# An Antibody Fv on the Cupredoxin-Like Domain: One Swap at a Time

## The surface under the binder

The binder covers a patch where strand edges meet loops, with greasy side chains, prolines and a good deal of negative charge side by side. The target is an EfeO-type cupredoxin-like domain-containing protein from Azospirillum, and the binder is an antibody Fv. Every pose and every ranking here comes from a structure prediction model; no assay has measured any of it.

Target sequence: MSAAASPTLAGDDPSFIIEFNDGTMSPQRLEVPADTRFELRLVNKGRTPAEFESLPLRKEKVLAPESESFMVIKGLDPGEYPFFDDFHPEAPPAVLVAK

Starting binder sequence: VH: EVQLVQSGPEVKKPGASIKVSCRASGYTFTDYAMTWVRQAPGQGLEWMGWIIPLIDYSNSAQKFQGRVTMTTDTSTSTAYMEVRSLRSDDTAVYYCARIPLGFHFLSGLDYWGQGTLVTVSS VL: DIVMTQSPLSLPVTLGQPASISCRSSRGLYAPLRGNGLNWFQQRPGQSPRRLIHNASIRDSGVPDRFSGSGSRTDFTLKISRVEAEDVGVYYCMQAFGEPLTFGQGTKVEIK

Structure prediction before any mutation:
């Protein structure tokens, strides 16, 4: 089980959702557990491409219009991890807060 | 090193179509979008549209809607741009140029193809 | 669409003298954490455009240091500190902030 499909079955990991919609991101401030593996579910409800990008996490995921994806984040030190949507630079950055 | 090599010049009659190719090398093709820009003789640069192979998304400028198709073949790292129903005012040099996905997106068009002259005349 | 307006459109200069090109956008091009989505290109006669400056002020590799970019949000400037004969051509600003991508009209630099 550990090598094959583990990331797609995140029933035991905490799961959090970020929504994109043609230049908006929700929530703007997302609290996640520190030092804990979790799933981050990315939902693009818009009709244009979107992107989750965080420089301190060194993570990025490009999302087609009207699509969703996910990523697994391994334990984060406590702190704030800004993220933005590269396809909509007008959108204010959001933040993951690990506590 | 990054290279974008386009197909050679073509002469077409009004009403025909043209498909210009742009073969990329020296980088990971799916990390970038491919942009098409044209330049009529003596005129400025005009954005035609772009294609993002990673997510199978393309969009063209309003004036080209319905006449332009952009595709890619990721197995050969090649982008294609087709203009149908050619008119004499489509005579131009057609360029491909890449734009990064991710952090450097705002700093696009860092490498350009050599251009493809398309002449539309009867 | 974001309108990019260059001035002047024609710029005759004397060799060895400075040149300055203005580019103004119809909206701000600044993205927090990333910078300004403003790029400058040089097109020499008969050649493809070549990017000179990205992020408003960052010189591309291999671009001579006589070229510099400045400005933010809506007002941007490209400067050539000492114009050389090889600098003849048309210069374009371009915004990569929003789709469609748009260029200024171009500034033709000539030696007088």
């Amino acid at each position: 089980m550990s090598a094959a499909a583990s990331p797609t079955l995140a029933g035991d990991d905490p799961s959090f959702i970020i929504e994109f919609n043609d230049g908006t991101m929700s929530p703007q401030r997302l609290e996640v557990p520190a030092d804990t593996r979790f799933e981050l579910r990315l939902v693009n409800k818009g009709r244009t491409p979107a992107e989750f990008e965080s420089l301190p996490l060194r993570k990025e995921k490009v999302l087609a219009p009207e699509s969703e994806s996910f990523m697994v984040i391994k334990g984060l030190d406590p702190g704030e991890y800004p993220f933005f949507d590269d396809f909509h630079p007008e959108a204010p950055p959001a933040v993951l807060v690990a506590k | 090193e990054v290279q974008l090599v386009q197909s050679g010049p073509e002469v077409k009659k009004p009403g025909a179509s043209i498909k210009v190719s742009c073969r990329a090398s020296g980088y990971t093709f799916t990390d970038y979008a491919m942009t098409w820009v044209r330049q009529a003789p003596g005129q400025g640069l005009e954005w035609m549209g772009w294609i993002i192979p990673l997510i199978d998304y393309s969009n063209s400028a309003q004036k080209f809607q319905g006449r332009v198709t952009m595709t890619t073949d990721t197995s050969t790292s090649t982008a294609y741009m087709e203009v149908r129903s050619l008119r004499s005012d489509d005579t131009a040099v057609y360029y491909c140029a890449r734009i990064p996905l991710g952090f450097h997106f705002l700093s696009g068009l860092d490498y350009w193809g050599q251009g493809t002259l398309v002449t539309v005349s009867s | 669409d974001i309108v990019m307006t260059q001035s002047p459109l024609s710029l005759p200069v004397t060799l060895g003298q400075p040149a300055s090109i203005s580019c103004r956008s119809s909206r701000g091009l600044y993205a927090p954490l990333r910078g300004n989505g403003l790029n400058w290109f040089q097109q020499r006669p008969g050649q493809s455009p070549r990017r000179l400056i990205h992020n408003a002020s960052i010189r591309d590799s291999g671009v001579p240091d006589r070229f510099s970019g400045s400005g933010s949000r809506t007002d941007f400037t490209l400067k050539i500190s000492r114009v050389e004969a090889e600098d003849v051509g048309v210069y374009y600003c371009m915004q990569a902030f929003g789709e469609p991508l748009t260029f200024g009209q171009g500034t033709k630099v000539e030696i007088k």

Residue numbers simply count along each chain as shown, not by an antibody numbering scheme.

On the target, Glu51, Glu53, Glu60, Asp85, Asp86 and Glu90 supply the acid, while Leu55, Val62, Phe84 and Phe87 supply greasy surface. Pro49, Pro65, Pro89 and Pro93 add firm, nonpolar spots. In the starting model, heavy-chain CDR-H2 and CDR-H3 cover much of this patch, and light-chain CDR-L1 and CDR-L3 reach Phe84 and the stretch from Pro89 to Pro93.

In each trial, one swap is made on the reference, meaning the best design so far. Try guessing the result before reading the prediction.

## Trial 1: heavy-chain Phe105→Arg

Heavy-chain Phe105, in CDR-H3, lies against the target's Asp86 and Phe87. What happens when this aromatic ring gives way to a long, positively charged side chain?

Prediction: the swap ranks higher than the starting design and becomes the reference. Arg105 keeps contact with Phe87, and its side chain hydrogen-bonds to the backbone of Asp86. A likely reason is that a positive, polar group suits this acidic spot better than a purely greasy one.

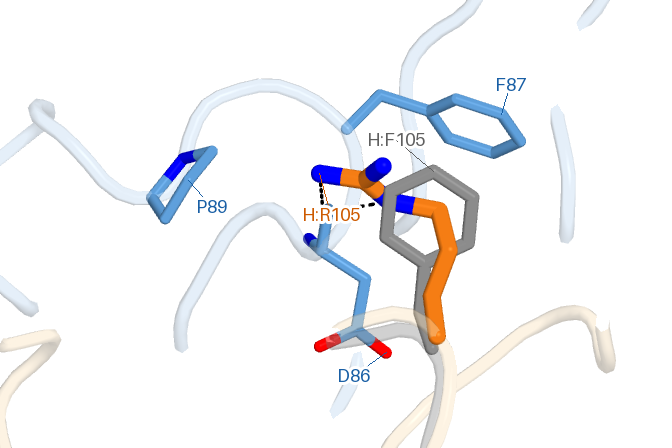
Close-up of heavy-chain Phe105→Arg near the target's Asp86, Phe87 and Pro89, with the old side chain gray, the new one orange and the target's residues blue. Throughout, dashed lines are the polar contacts of just the one model drawn; only those that persist from model to model count as bonds in the text.

## Trial 2: light-chain Leu33→Phe

Light-chain Leu33, in CDR-L1, sits against the target's Phe84 and Pro93. Does a larger, aromatic side chain fit here?

Prediction: yes, this version ranks higher and is carried forward as the reference. Phe33 holds on to Phe84 and Pro93 and also reaches Pro82. The broader ring probably covers more of this nonpolar surface.

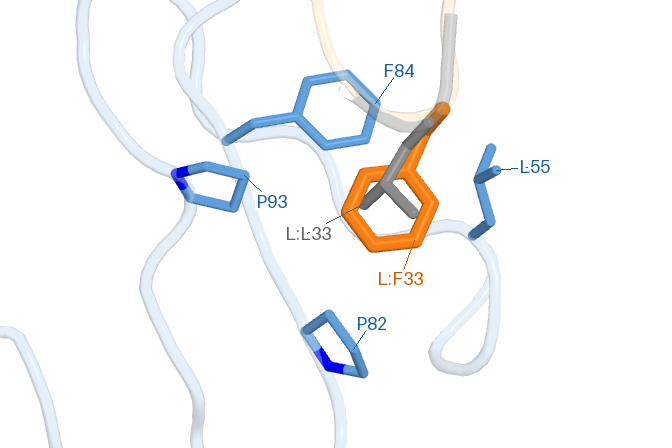
Close-up of light-chain Leu33→Phe with the target's Leu55, Pro82, Phe84 and Pro93.

## Trial 3: heavy-chain Phe103→Asn

Heavy-chain Phe103, in CDR-H3, touches the target's Leu55 with its ring, while its backbone hydrogen-bonds to Glu53 and Asp86. Can a small polar side chain take over?

Prediction: the design ranks about level with the reference, which stays as it was. Asn103 keeps the backbone bond to Glu53 and loses the one to Asp86, but it now contacts Glu53 and Phe84 as well as Leu55. These gains and losses may roughly cancel.

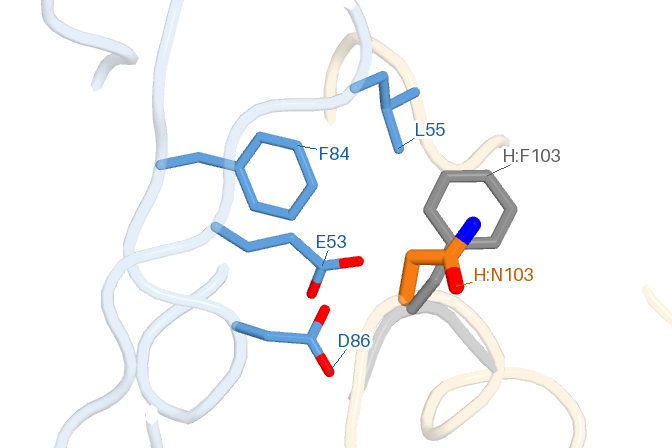
Close-up of heavy-chain Phe103→Asn with the target's Glu53, Leu55, Phe84 and Asp86.

## Trial 4: light-chain Arg34→Asn

Light-chain Arg34, in CDR-L1, rests on the target's Phe84, hydrogen-bonds to the backbone of Asp85 and forms a salt bridge with Asp86. How much of that can a shorter, uncharged polar residue replace?

Prediction: very little, it seems, as the swap ranks far lower and is dropped. Asn34 keeps only a hydrogen bond to Asp86, and neighboring light-chain Pro32 loses its contact with Pro93. Losing the positive charge beside acidic residues is a plausible cause.

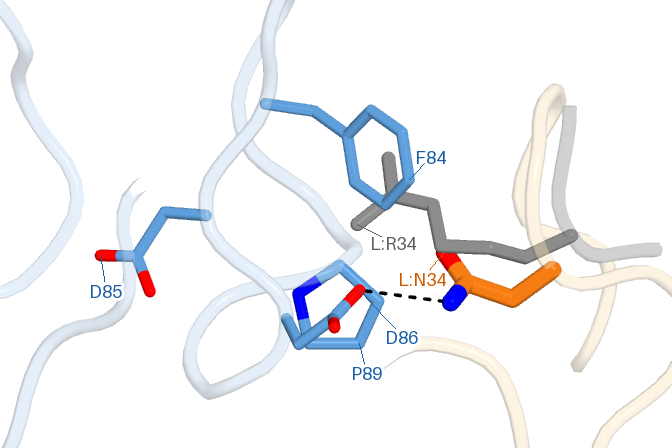
Close-up of light-chain Arg34→Asn with the target's Phe84, Asp85, Asp86 and Pro89.

## Trial 5: light-chain Arg34→Asp

The same light-chain Arg34 is in place again, with its contacts to the target's Phe84, Asp85 and Asp86. What if its charge is reversed?

Prediction: the result ranks far lower, and the reference is unchanged. Asp34 sits near Glu53 and Asp86, which carry the same negative charge, so repulsion is a reasonable explanation. Heavy-chain Arg105 gains a salt bridge with Asp86 in this model, but that does not rescue the ranking.

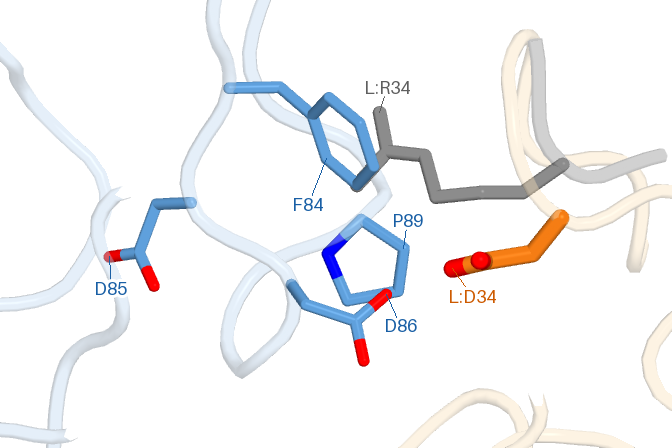
Close-up of light-chain Arg34→Asp with the target's Phe84, Asp85, Asp86 and Pro89.

## Trial 6: heavy-chain Tyr57→Asn

Heavy-chain Tyr57, in CDR-H2, lies against the target's Pro49 and Pro65. Is the aromatic ring needed, or will a compact polar side chain do?

Prediction: Asn57 ranks far lower, so Tyr57 remains. The new side chain still meets Pro65 but no longer reaches Pro49. Heavy-chain Ile52 picks up Pro49 instead, apparently without making good the loss. A small polar group is likely a poor substitute for an aromatic ring against prolines.

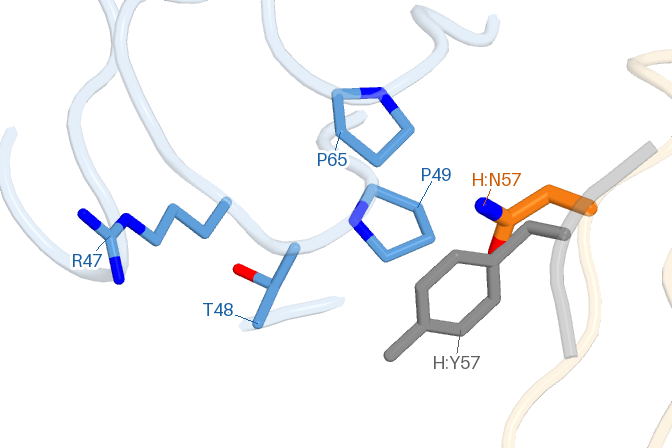
Close-up of heavy-chain Tyr57→Asn with the target's Arg47, Thr48, Pro49 and Pro65.

## Trial 7: heavy-chain Phe103→His

Back to heavy-chain Phe103, which touches the target's Leu55 and uses its backbone to bond with Glu53 and Asp86. What does a ring that is also polar do here?

Prediction: His103 ranks higher, and the design carrying it is the new reference. Both backbone bonds survive, the side chain adds a hydrogen bond to Glu53, and the ring contacts Glu53, Leu55 and Phe84. Light-chain Arg34 loses its salt bridge with Asp86 in this model. The gain may come from pairing an aromatic ring with polarity, where the surface is part greasy and part acidic.

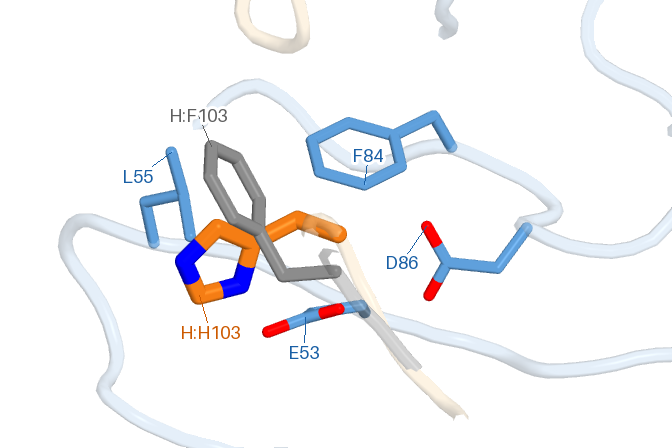
Close-up of heavy-chain Phe103→His with the target's Glu53, Leu55, Phe84 and Asp86.

## Trial 8: light-chain Ala31→Arg

Light-chain Ala31, in CDR-L1, makes a small contact with the target's Pro89. With Asp86 nearby, is this a good place for another positive charge?

Prediction: the swap ranks far lower and goes no further. Arg31 does form a salt bridge with Asp86, hydrogen-bonds to that residue's backbone and still touches Pro89. Meanwhile, heavy-chain Leu54 loses Val62, Leu101 loses Phe87 and Gly102 loses its backbone bond to Glu51. Perhaps the bulkier side chain disturbs the wider fit.

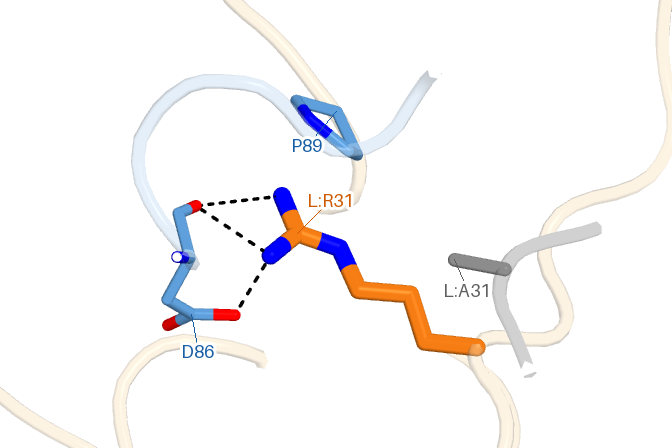
Close-up of light-chain Ala31→Arg with the target's Asp86 and Pro89.

## Trial 9: heavy-chain Arg105→Pro

Heavy-chain Arg105, from the first trial, bonds to the backbone of the target's Asp86 through its side chain and lies along Phe87. Can a compact, uncharged proline hold the position?

Prediction: this design ranks lower, and Arg105 stays. Pro105 makes only marginal contact with Asp86, and heavy-chain His103 loses its side-chain bond to Glu53. Light-chain Arg34 regains a salt bridge with Asp86, yet the balance remains unfavorable. Proline's side chain offers neither charge nor a hydrogen bond, which probably matters here.

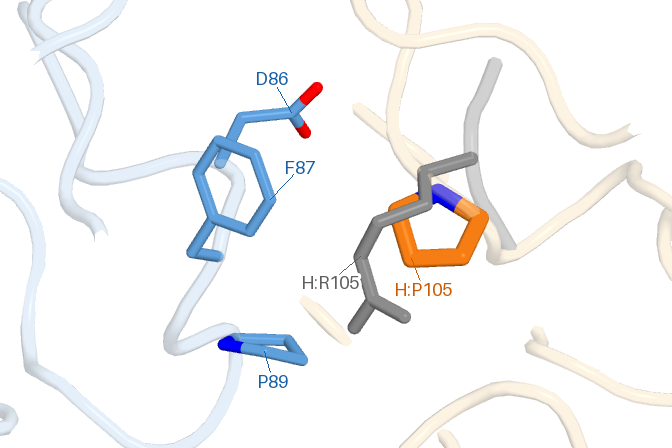
Close-up of heavy-chain Arg105→Pro with the target's Asp86, Phe87 and Pro89.

## Trial 10: light-chain Ala31→Trp

Light-chain Ala31 again touches the target's Pro89. If a charged side chain is one way to enlarge this position, what about a large aromatic one?

Prediction: Trp31 ranks far lower, leaving the reference as it was. It contacts Asp86 along with Pro89, but heavy-chain Trp50 loses Phe87, and the backbone bonds from Gly102 to Glu51 and from His103 to Glu53 disappear. As with arginine, sheer size may be the problem.

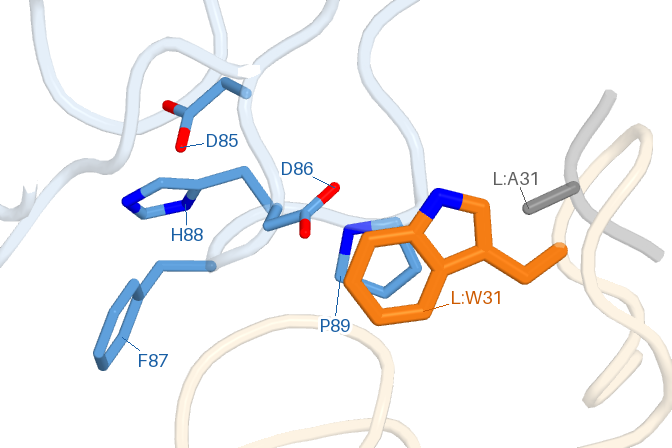
Close-up of light-chain Ala31→Trp with the target's Asp85, Asp86, Phe87, His88 and Pro89.

## Trial 11: heavy-chain Ile52→Leu

Heavy-chain Ile52, in CDR-H2, rests on the target's Phe87. Does it matter which of two similar greasy side chains sits here?

Prediction: hardly at all; the two designs rank about the same, and Ile52 is kept. Leu52 stays on Phe87 and also meets Pro49. Size and greasiness are nearly unchanged, which fits the flat result.

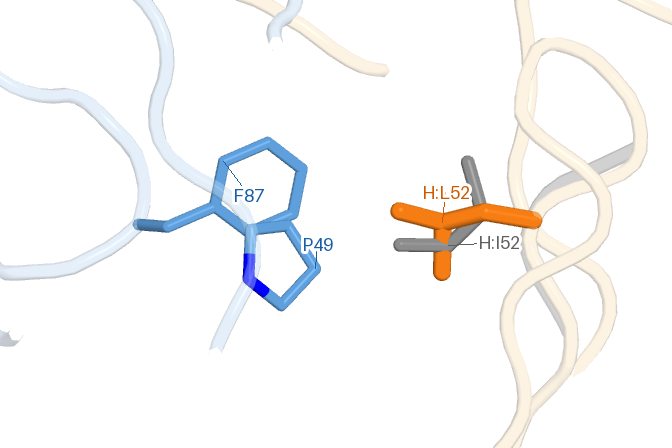
Close-up of heavy-chain Ile52→Leu with the target's Pro49 and Phe87.

## Trial 12: heavy-chain Leu106→Tyr

Heavy-chain Leu106, in CDR-H3, sits on the target's Pro89. Would a larger ring with a polar end improve on it?

Prediction: the swap ranks lower and is not adopted. Tyr106 keeps Pro89, touches Asp86 and hydrogen-bonds to its backbone. Elsewhere, heavy-chain Leu101 loses Phe87, light-chain Ala31 loses Pro89 and light-chain Phe97 loses Glu90. The added bulk may cost more around it than it earns locally.

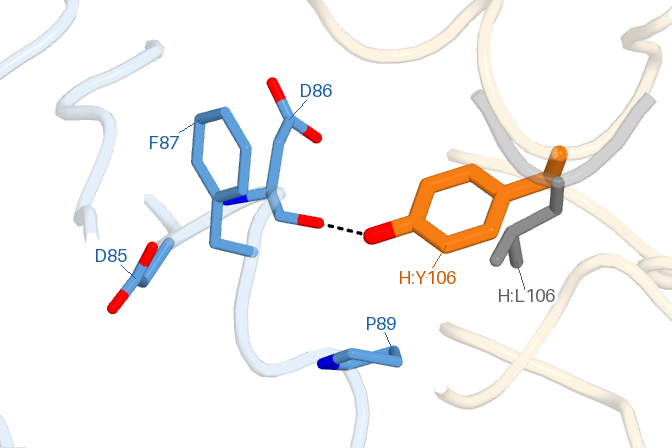
Close-up of heavy-chain Leu106→Tyr with the target's Asp85, Asp86, Phe87 and Pro89.

## Trial 13: light-chain Arg34→Tyr

In the current reference, light-chain Arg34 is modelled only against the target's Phe84. Can an aromatic residue serve better?

Prediction: no, Tyr34 ranks far lower, and the arginine remains. The new side chain touches Phe84, Asp86 and Pro89 and hydrogen-bonds to Asp86, while heavy-chain Leu101 loses Phe87. The contacts alone do not explain so large a drop, though the missing positive charge is a possible factor.

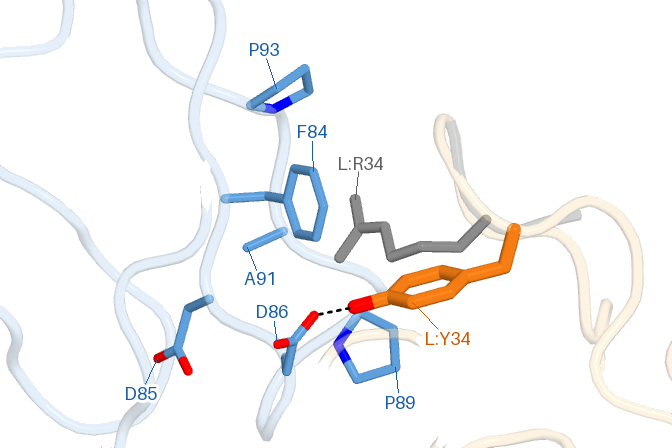
Close-up of light-chain Arg34→Tyr with the target's Phe84, Asp85, Asp86, Pro89, Ala91 and Pro93.

## Trial 14: heavy-chain Arg105→Val

Heavy-chain Arg105 still bonds to the backbone of the target's Asp86 and lies on Phe87. What if a small greasy side chain replaces it?

Prediction: Val105 ranks lower, so the reference holds. It touches Asp86 but gives up the hydrogen bond and Phe87. Light-chain Arg34 recovers its salt bridge with Asp86, without offsetting the change. An uncharged, nonpolar group is probably a weak match for this acidic neighbor.

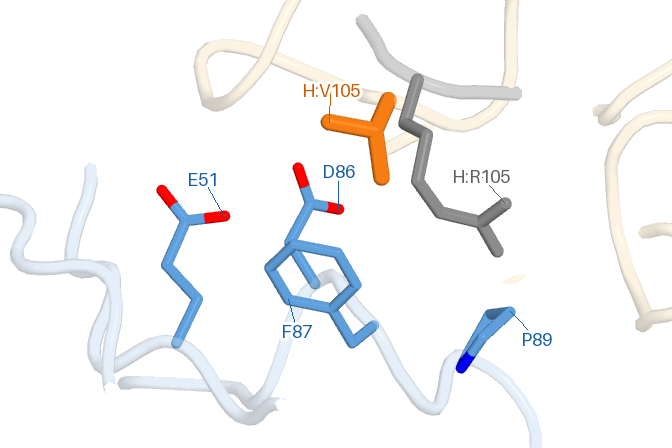
Close-up of heavy-chain Arg105→Val with the target's Glu51, Asp86, Phe87 and Pro89.

## Trial 15: light-chain Phe97→Glu

Light-chain Phe97, in CDR-L3, lies against the target's Pro89 and Glu90. What does an acidic side chain do in its place?

Prediction: it ranks far lower and is set aside. Glu97 has only a slight contact with Pro89 and none with Glu90, and light-chain Ala31 also loses Pro89. Swapping a greasy ring for a negative charge likely suits neither the proline nor the nearby acid.

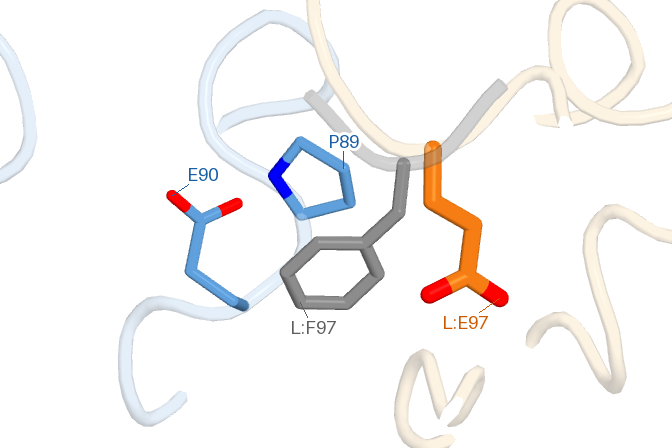
Close-up of light-chain Phe97→Glu with the target's Pro89 and Glu90.

## Trial 16: heavy-chain Gly102→Lys

Heavy-chain Gly102, in CDR-H3, has no side chain to offer, but its backbone hydrogen-bonds to the target's Glu51. Would a long positive side chain help among these acids?

Prediction: the design ranks lower, and Gly102 is retained. Lys102 reaches Glu60, but the backbone bond to Glu51 is gone. Heavy-chain His103 also loses Phe84 and its backbone bond to Asp86. The extra size may be hard to accommodate, even with a favorable charge.

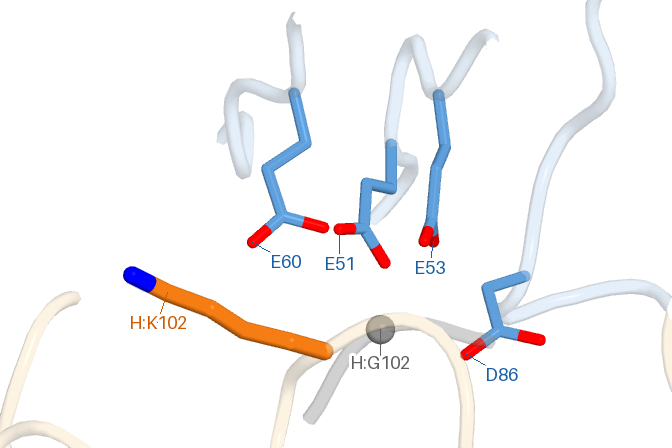
Close-up of heavy-chain Gly102→Lys with the target's Glu51, Glu53, Glu60 and Asp86.

## The design that comes out on top

The overall best is the design from Trial 7, carrying heavy-chain Arg105 and His103 with light-chain Phe33. It ranks far higher than the starting design, and its predicted interface is confident.

Final binder sequence: VH: EVQLVQSGPEVKKPGASIKVSCRASGYTFTDYAMTWVRQAPGQGLEWMGWIIPLIDYSNSAQKFQGRVTMTTDTSTSTAYMEVRSLRSDDTAVYYCARIPLGHHRLSGLDYWGQGTLVTVSS VL: DIVMTQSPLSLPVTLGQPASISCRSSRGLYAPFRGNGLNWFQQRPGQSPRRLIHNASIRDSGVPDRFSGSGSRTDFTLKISRVEAEDVGVYYCMQAFGEPLTFGQGTKVEIK

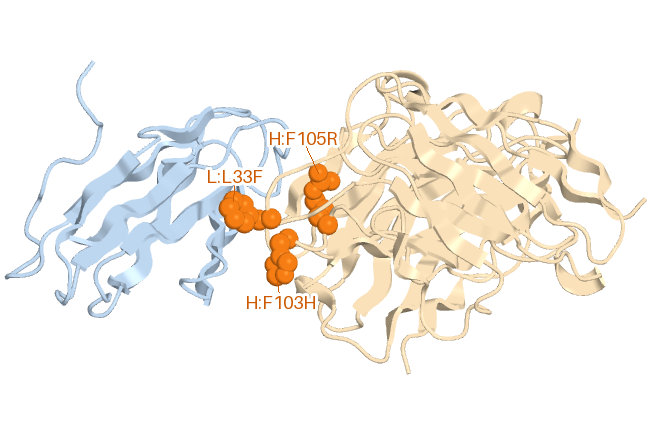
The whole final complex, with the target pale blue, the binder pale orange and the side chains that differ from the start shown as orange spheres.

## What this target wants from a binder

Near the target's Asp86, the predictions favor positive charge, but only in certain places. At heavy-chain 105, arginine ranks above phenylalanine, proline and valine. At light-chain 34, arginine ranks far above asparagine, aspartate and tyrosine, although its salt bridge with Asp86 is absent from the final model, so the reason is less settled. Charge is no cure-all: arginine at light-chain 31 and lysine at heavy-chain 102 both rank lower.

Around Glu53, Leu55 and Phe84, heavy-chain 103 does best with histidine, an aromatic ring that is also polar. Asparagine there only matches phenylalanine.

Against the nonpolar spots, the predictions favor rings at light-chain 33 and 97 and at heavy-chain 57, though each rests on a single swap. Leucine is preferred to tyrosine at heavy-chain 106, while heavy-chain 52 accepts isoleucine or leucine alike.

Keep light-chain 31 small and heavy-chain 102 as glycine. Avoid acidic side chains at light-chain 34 and 97, and be wary of bulk that gains a contact locally while contacts elsewhere disappear. Heavy-chain Trp50, Leu54, Ile55 and Leu101 and light-chain Pro32 also touch the target in the final model, but no swap tests them, so their importance remains open.